This post follows a small three-helix binder as it is edited, step by step, against a stress responsive alpha-beta barrel domain protein from Puniceicoccales. All of the structures and outcomes here are computed predictions, not measurements.

Target sequence: MLVHTVLFWLNKDVDGPGQTDFRIALESLKSIETAEAVYIGVPAPTEERPVVDTSYDFALTCIFKSIADHDAYQDHPIHHQFLAENKEKFKRVKVFDAQ

Starting binder sequence: SEEELNAARAEIYRLMKPLMKEFLKKAAGNKKAVNKAWDIFKEAIRKLKKAKNEEEAEEVYEEFKKEFQEELEKLKKQ

In the starting model, the binder lays its first two helices on the target, while the third makes no listed contact. On helix 1, N6 sits by the target's H76 and P77, R9 pairs its charge with E33, Y13 rests on S28 and Q81, and K17 and K21 form salt bridges with E85 and D21. On helix 2, W38 and F41 cover the target's I24, I45 and L48 lie along S31, and K49 reaches E33 and the backbone of A35. Each candidate below edits the best design so far, which I call the working design.

The first candidate makes one edit, W to F at position 38. Bottom line on this edit: much poorer predicted binding, so the working design stays as it is. W38, on helix 2, rests on the target's R23 and I24. With F there, the model no longer places the binder reliably. F is aromatic too, but smaller, so it probably covers less of this patch.

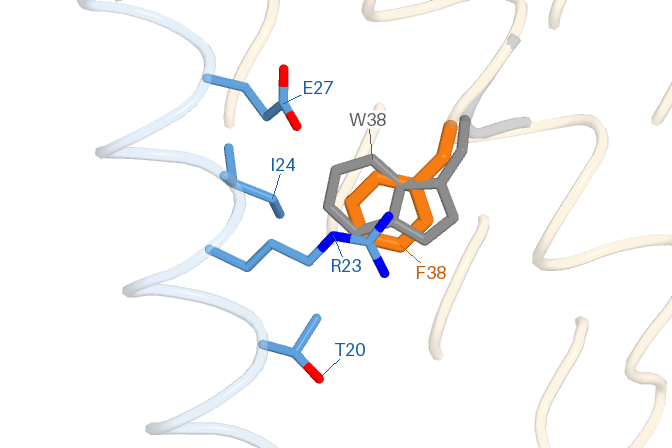
W to F at position 38, with the old side chain in gray, the new one in orange and the target's T20, R23, I24 and E27 in blue. These views use one predicted model apiece and draw its polar contacts as dashes; the description keeps to bonds found in a majority of the models.

The next candidate makes four edits: E to N at position 2, Y to H at 13, K to V at 42 and I to L at 45. With these present, the binder's hold on the target is predicted to loosen badly, and the working design is kept. Y13 had rested on the target's S28 and Q81, I45 on S28, K30 and S31, and K42 on E27, while E2 sat near the like-charged E33. None of these contacts can be read reliably afterward. One possible factor is that H is smaller and more polar than Y, but the edits can't be separated.

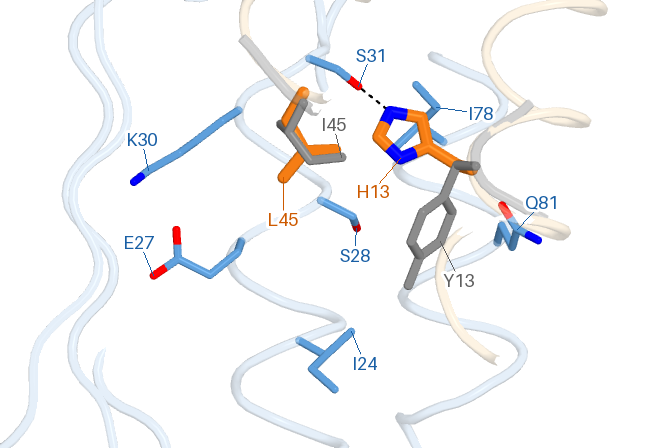
Y to H at position 13 and I to L at position 45, with the target's I24, E27, S28, K30, S31, I78 and Q81.

The next candidate makes one edit, F to R at position 41. Predicted binding is far worse than that of the working design, which remains in place. F41, on helix 2, sits against the target's I24 and E27, and the edited binder has no dependable placement. R could in principle pair with E27, but it gives up a greasy ring beside I24, which is the likelier reason for the loss.

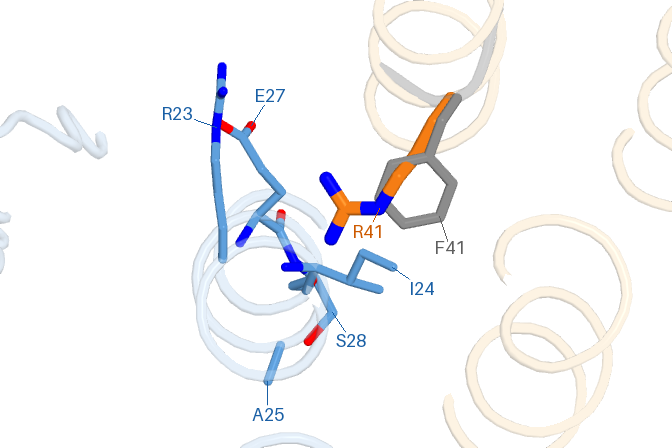
F to R at position 41, laid onto the earlier design's pose, with the target's R23, I24, A25, E27 and S28.

The next candidate makes four edits: Y to V at position 13, K to S at 21, I to N at 45 and K to D at 49. Verdict on this variant: a severely impaired binder, by prediction, and it is not carried forward. K21 had bridged to the target's D21, and K49 had touched S31 and E33 and hydrogen-bonded to the backbone of A35. Y13 and I45 had covered S28 and its neighbors. The model loses its grip on the whole arrangement. Putting D near E33 sets two negative charges close together, which probably hurts, though no single edit can be blamed.

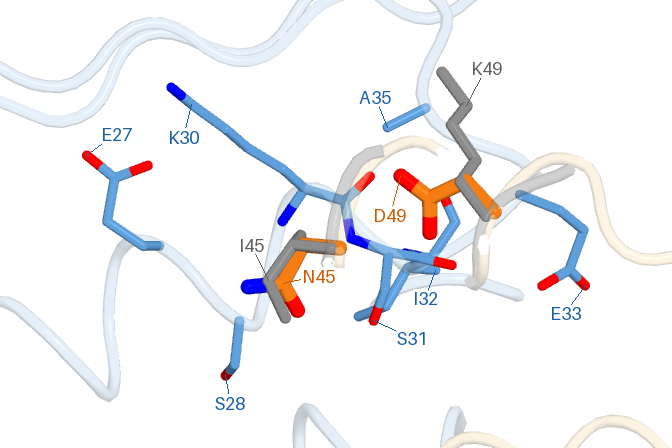
I to N at position 45 and K to D at position 49, laid onto the earlier design's pose, with the target's E27, S28, K30, S31, I32, E33 and A35.

The next candidate makes four edits: A to K at position 10, M to V at 20, F to M at 41 and I to R at 45. On the matter of this set, predicted binding suffers heavily, and the working design stands. A10 had touched the target's P77, M20 and F41 had covered I24, and I45 had rested on S28, K30 and S31. No trustworthy pose remains. R at 45 would bring positive charge toward K30, a plausible but unisolated problem.

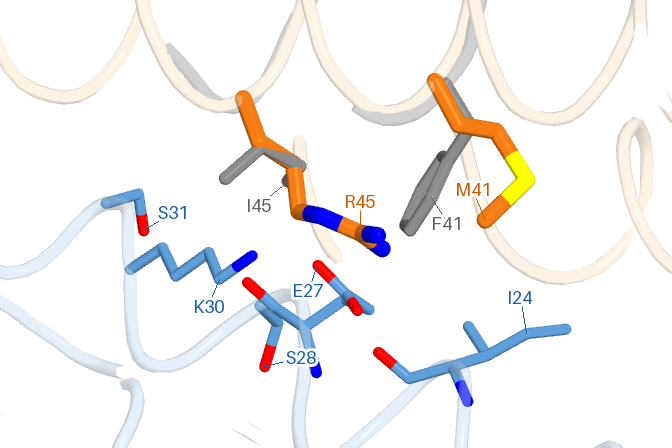
F to M at position 41 and I to R at position 45, laid onto the earlier design's pose, with the target's I24, E27, S28, K30 and S31.

The next candidate makes four edits: R to K at position 9, Y to F at 13, R to E at 14 and K to V at 42. Bottom line on the group: much poorer predicted binding, with nothing carried forward. This time the pose can be read. R9's salt bridge with the target's E33 is gone, and K9 only grazes E33 and I78. F13 leaves Q81 for I24, while keeping S28. E14 lies against Q81 but close to the like-charged E85, and V42 makes only light contact with E27 and K30. The weakened charge pairing with E33 may matter most, but the set doesn't show which edit is responsible.

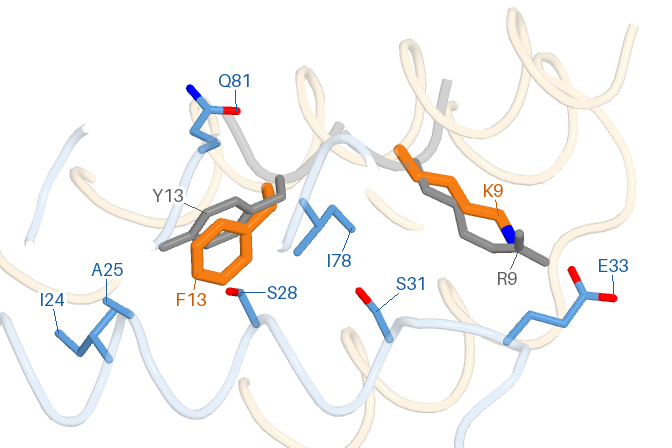
R to K at position 9 and Y to F at position 13, with the target's I24, A25, S28, S31, E33, I78 and Q81.

The next candidate makes one edit, E to K at position 70. With it present, the binder's hold on the target is predicted to stay about the same, and the working design is retained. Position 70 is on helix 3 and has no steady contact with the target before or after. Even a full reversal of charge probably has little to act on there.

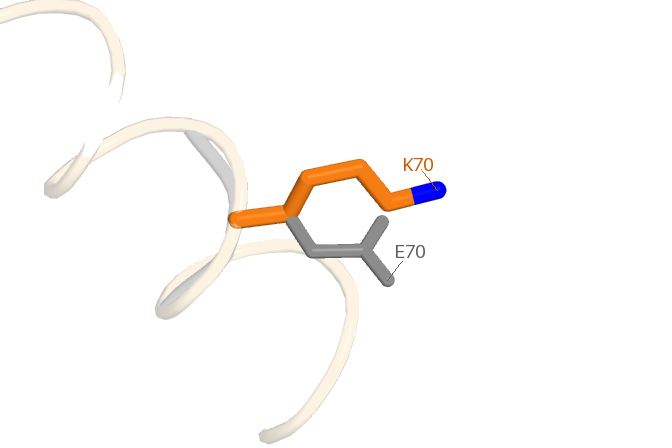
E to K at position 70, with no target residue close enough to be drawn.

The next candidate makes four edits: A to L at position 7, K to I at 17, K to N at 21 and K to E at 42. Predicted binding is far worse than that of the working design, which stays. K17 and K21 had formed salt bridges with the target's E85 and D21, A7 had lightly touched P77, and K42 had rested on E27 near R23. The new contacts can't be trusted. Losing two positive charges that faced acidic residues is a likely contributor.

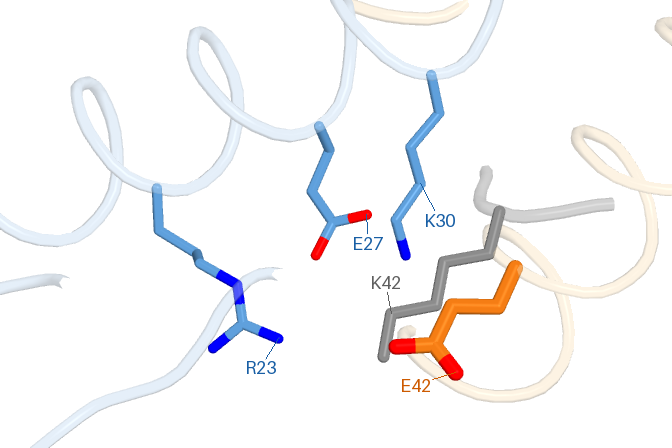
K to E at position 42, with the target's R23, E27 and K30.

The next candidate makes four edits: N to L at position 6, R to K at 9, W to Y at 38 and I to L at 45. Verdict on this variant: a much weaker binder, by prediction, and the working design is unchanged. N6 had hydrogen-bonded to the target's H76, R9 had bridged to E33, W38 had covered R23 and I24, and I45 had rested on S28, K30 and S31. The model can't settle on a replacement for these contacts. Y is smaller than W, which may leave I24 less covered, but four edits are mixed here.

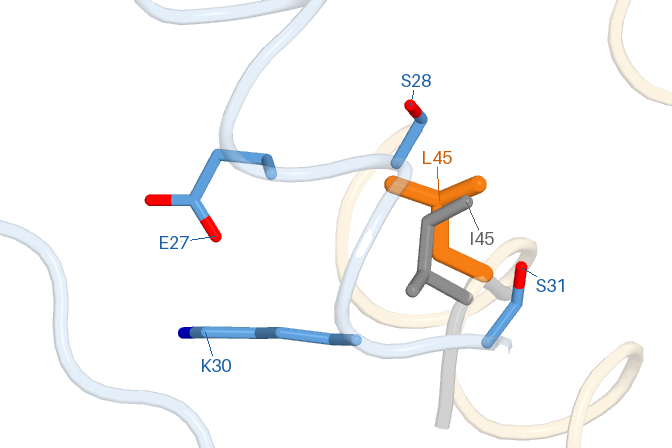
I to L at position 45, with the target's E27, S28, K30 and S31.

The next candidate makes four edits: R to G at position 9, Y to Q at 13, K to L at 42 and K to L at 49. On the matter of these edits, binding is predicted to suffer greatly, and none is kept. R9 and K49 had both reached the target's E33, Y13 had rested on S28 and Q81, and K42 on E27. Afterward the binder has no reliable position. Two positive charges beside E33 disappear at once, a probable part of the loss.

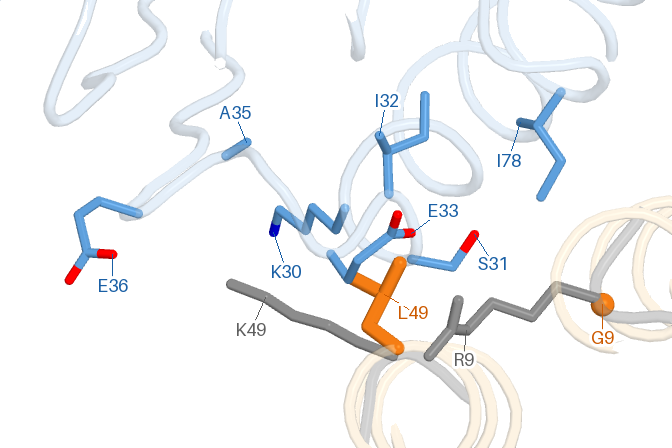
R to G at position 9 and K to L at position 49, laid onto the earlier design's pose, with the target's K30, S31, I32, E33, A35, E36 and I78.

The next candidate makes one edit, K to M at position 21. Bottom line on this edit: predicted binding is about unchanged, and the working design keeps its K. K21 had formed a salt bridge with the target's D21. M21 gives that up and instead lies against T20, D21 and I24. The added greasy contact probably offsets the lost charge pair.

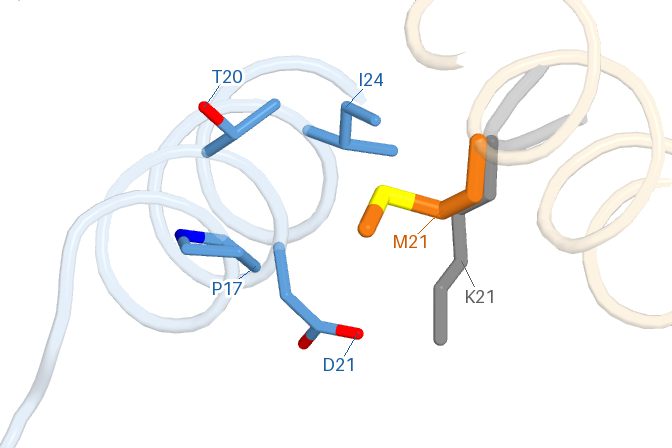
K to M at position 21, with the target's P17, T20, D21 and I24.

The next candidate makes one edit, Y to S at position 13. With it present, the binder's hold on the target is predicted to tighten, and S13 joins the working design. Y13 had rested on the target's S28 and Q81, while the small S13 touches I78. Nearby, A10 now meets I78, and the backbones of A10 and R14 hydrogen-bond to Q81. In exchange, K21 loses its salt bridge with D21, and F41 and K42 lose contact with E27. The smaller side chain probably lets helix 1 sit closer here.

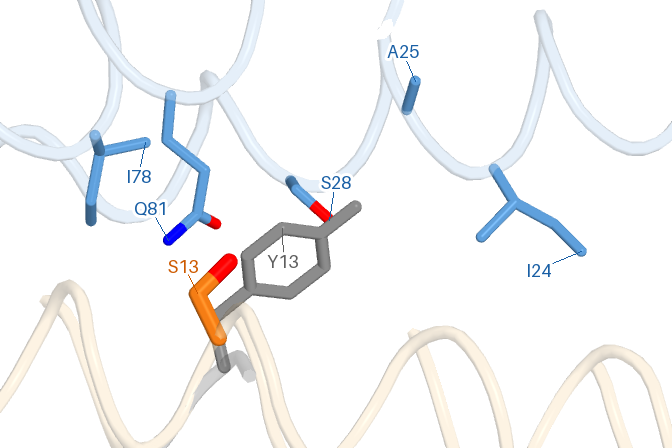
Y to S at position 13, with the target's I24, A25, S28, I78 and Q81.

The next candidate makes four edits: K to R at position 17, F to Y at 41, I to V at 45 and L to K at 48. Predicted binding is far worse than that of the working design, which stays. K17 had touched the target's I24, hydrogen-bonded to Q81 and bridged to E85. F41 had rested on I24, I45 on E27, K30 and S31, and L48 on S31. No dependable pose survives. R17 keeps the positive charge but is bulkier, which may not suit this spot, though the other three edits cloud the picture.

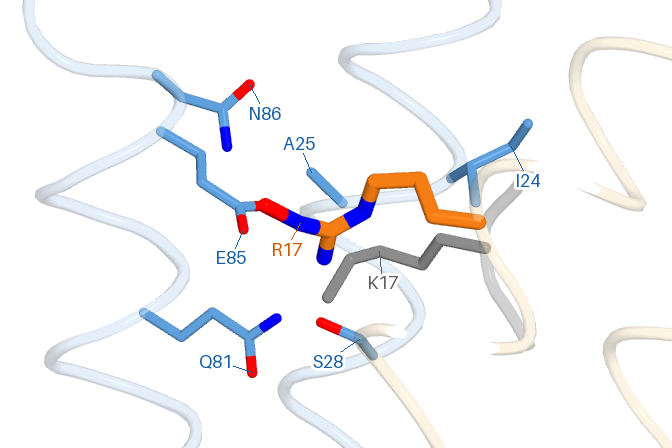
K to R at position 17, with the target's I24, A25, S28, Q81, E85 and N86.

The next candidate makes one edit, W to F at position 38, now alongside S13. Verdict on this variant: a much impaired binder, by prediction, so W38 remains. F38 still touches the target's R23 and I24, as W38 did, and F41 even gains E27, while I45 loses its backbone hydrogen bond to S31. These contacts don't fully explain so large a drop. The smaller ring is the simplest suspect.

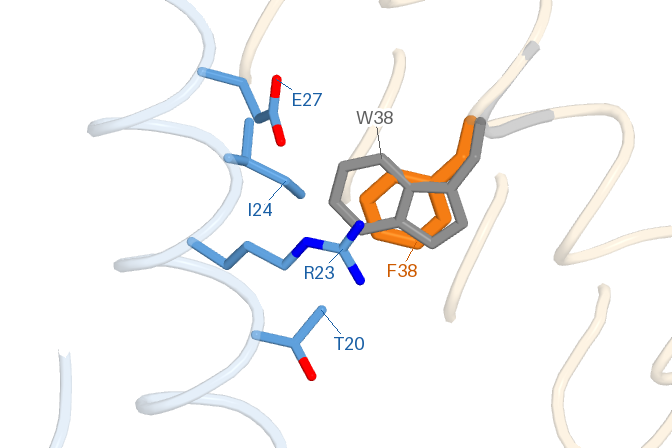
W to F at position 38, with the target's T20, R23, I24 and E27.

The next candidate makes four edits: E to D at position 2, N to G at 6, R to E at 9 and L to E at 48. On the matter of this set, predicted binding suffers severely, and the working design is kept. N6 had held the target's H76 and P77, R9 had bridged to E33, and L48 had touched S31. The placement is no longer credible. E9 would face E33 with matching negative charge, a likely source of repulsion, though not an isolated one.

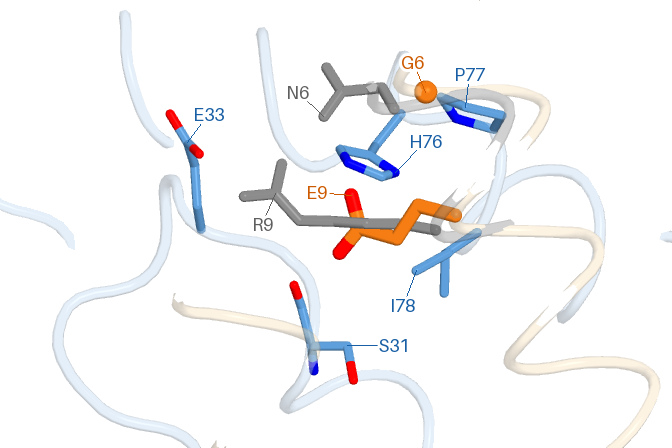
N to G at position 6 and R to E at position 9, laid onto the earlier design's pose, with the target's S31, E33, H76, P77 and I78.

The next candidate makes one edit, K to R at position 42. Bottom line on this edit: predicted binding is about the same, and K42 stays. K42 had sat near the like-charged R23 of the target. R42 lightly touches E27 and K30, while R14's backbone loses its hydrogen bond to Q81. The swap preserves the positive charge, which may be why so little changes.

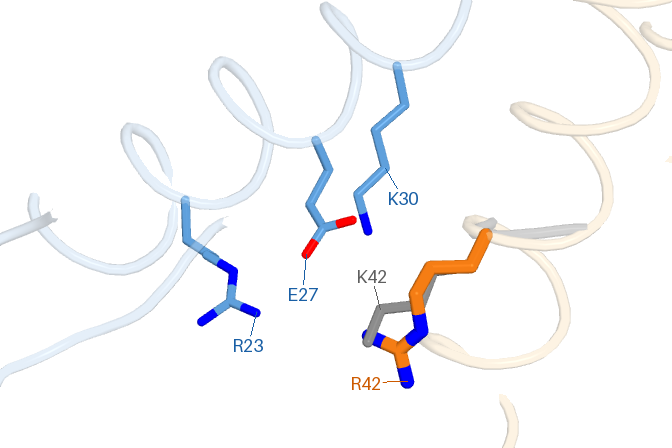
K to R at position 42, with the target's R23, E27 and K30.

The next candidate makes four edits: A to W at position 7, R to M at 9, R to S at 14 and K to Y at 21. With these present, the binder's hold is predicted to loosen drastically, and the working design stands. Positions 7, 9 and 21 end up without steady contacts, so R9's salt bridge with the target's E33 is gone. S14 only brushes Q81, and S13 comes away from I78. M can't replace the charge pairing of R9, a likely but unproven part of the failure.

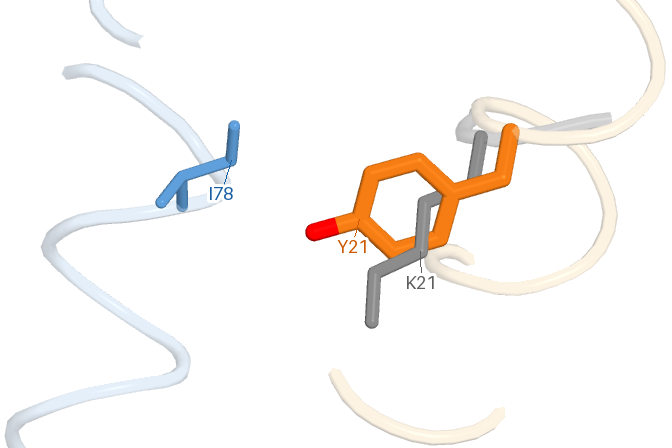
K to Y at position 21, with the old binder laid onto the new pose and the target's I78.

The next candidate makes four edits: N to Y at position 6, S to V at 13, K to R at 25 and I to L at 45. Predicted binding is better than that of the working design, and all four edits are carried forward. Y6 keeps N6's contact with the target's H76 and P77 but drops the hydrogen bond to H76. V13 stays on I78. L45 moves from E27, K30 and S31 to E27 and S28, losing a backbone hydrogen bond to S31. Position 25 has no steady contact either way. Elsewhere, K17 gains S28, and K21 and L24 gain I24. More greasy surface at 6 and 13 probably helps, but the edits' shares are unknown.

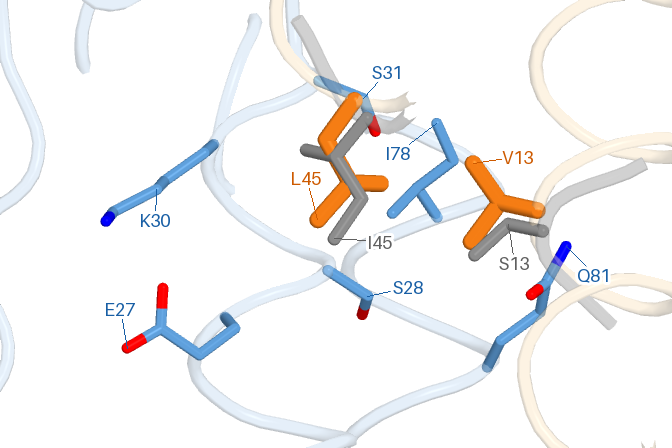
S to V at position 13 and I to L at position 45, with the target's E27, S28, K30, S31, I78 and Q81.

The next candidate makes four edits: V to M at position 13, K to Y at 17, K to N at 42 and L to K at 45. Verdict on this variant: a far weaker binder, by prediction, and the working design is unchanged. V13 had rested on the target's I78 and L45 on E27 and S28. K17 had touched I24 and S28, hydrogen-bonded to Q81 and bridged to E85. The model finds no convincing pose. Y17 can't keep the salt bridge with E85, one probable cost among several.

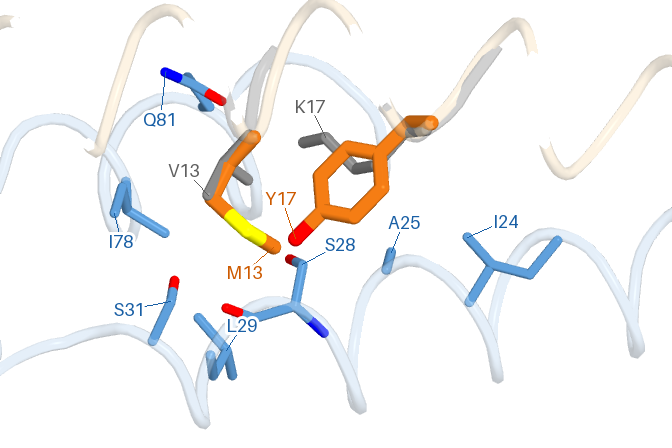
V to M at position 13 and K to Y at position 17, laid onto the earlier design's pose, with the target's I24, A25, S28, L29, S31, I78 and Q81.

The best design overall therefore carries Y6, V13, R25 and L45, and is predicted to bind far better than the starting one.

Final binder sequence: SEEELYAARAEIVRLMKPLMKEFLRKAAGNKKAVNKAWDIFKEALRKLKKAKNEEEAEEVYEEFKKEFQEELEKLKKQ

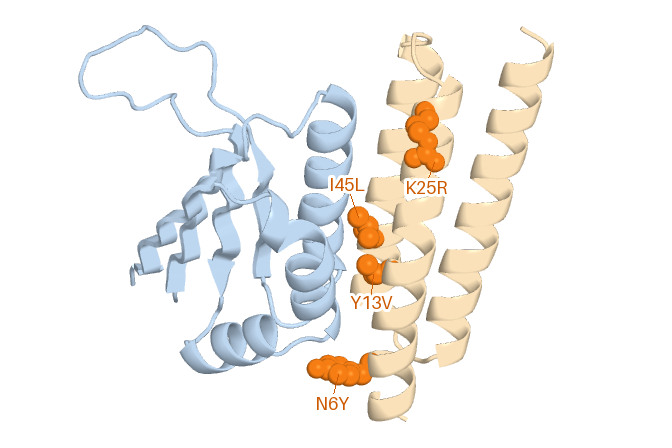
The whole final complex, with the target in pale blue, the binder in pale orange and the side chains that differ from the start as orange spheres.

What does this target want from a binder? The predictions favor a broad greasy surface over its I24, with W at 38 and F at 41. The clearest evidence is at 38, where F alone fails in two different backgrounds. At 41, R alone fails, while M and Y appear only in losing groups. M20 and L24 add to the same patch.

Around the target's I78 and Q81, the predictions favor a small residue at 13. S clearly beats Y there when tested alone, and V does well in the final set, though V also appears in one losing group. At 6, Y suits H76 and P77 in the final design, but its own share is unknown. L at 45 is similar: it sits in the best design and in two losing groups, so its value seems to depend on its surroundings.

Positive charge belongs opposite the target's acidic residues: R9 and K49 near E33, and K17 near E85. Every replacement tried at these three positions came in a losing group, so the case for keeping them is consistent but not isolated. Position 21 is more forgiving, since M does about as well as K, and at 42, R matches K.

The things to avoid are a smaller ring at 38, a charge at 41 and, more tentatively, negative charge facing E33 or charged side chains at 45. Position 70 lies away from the interface, so changes there are expected to matter little.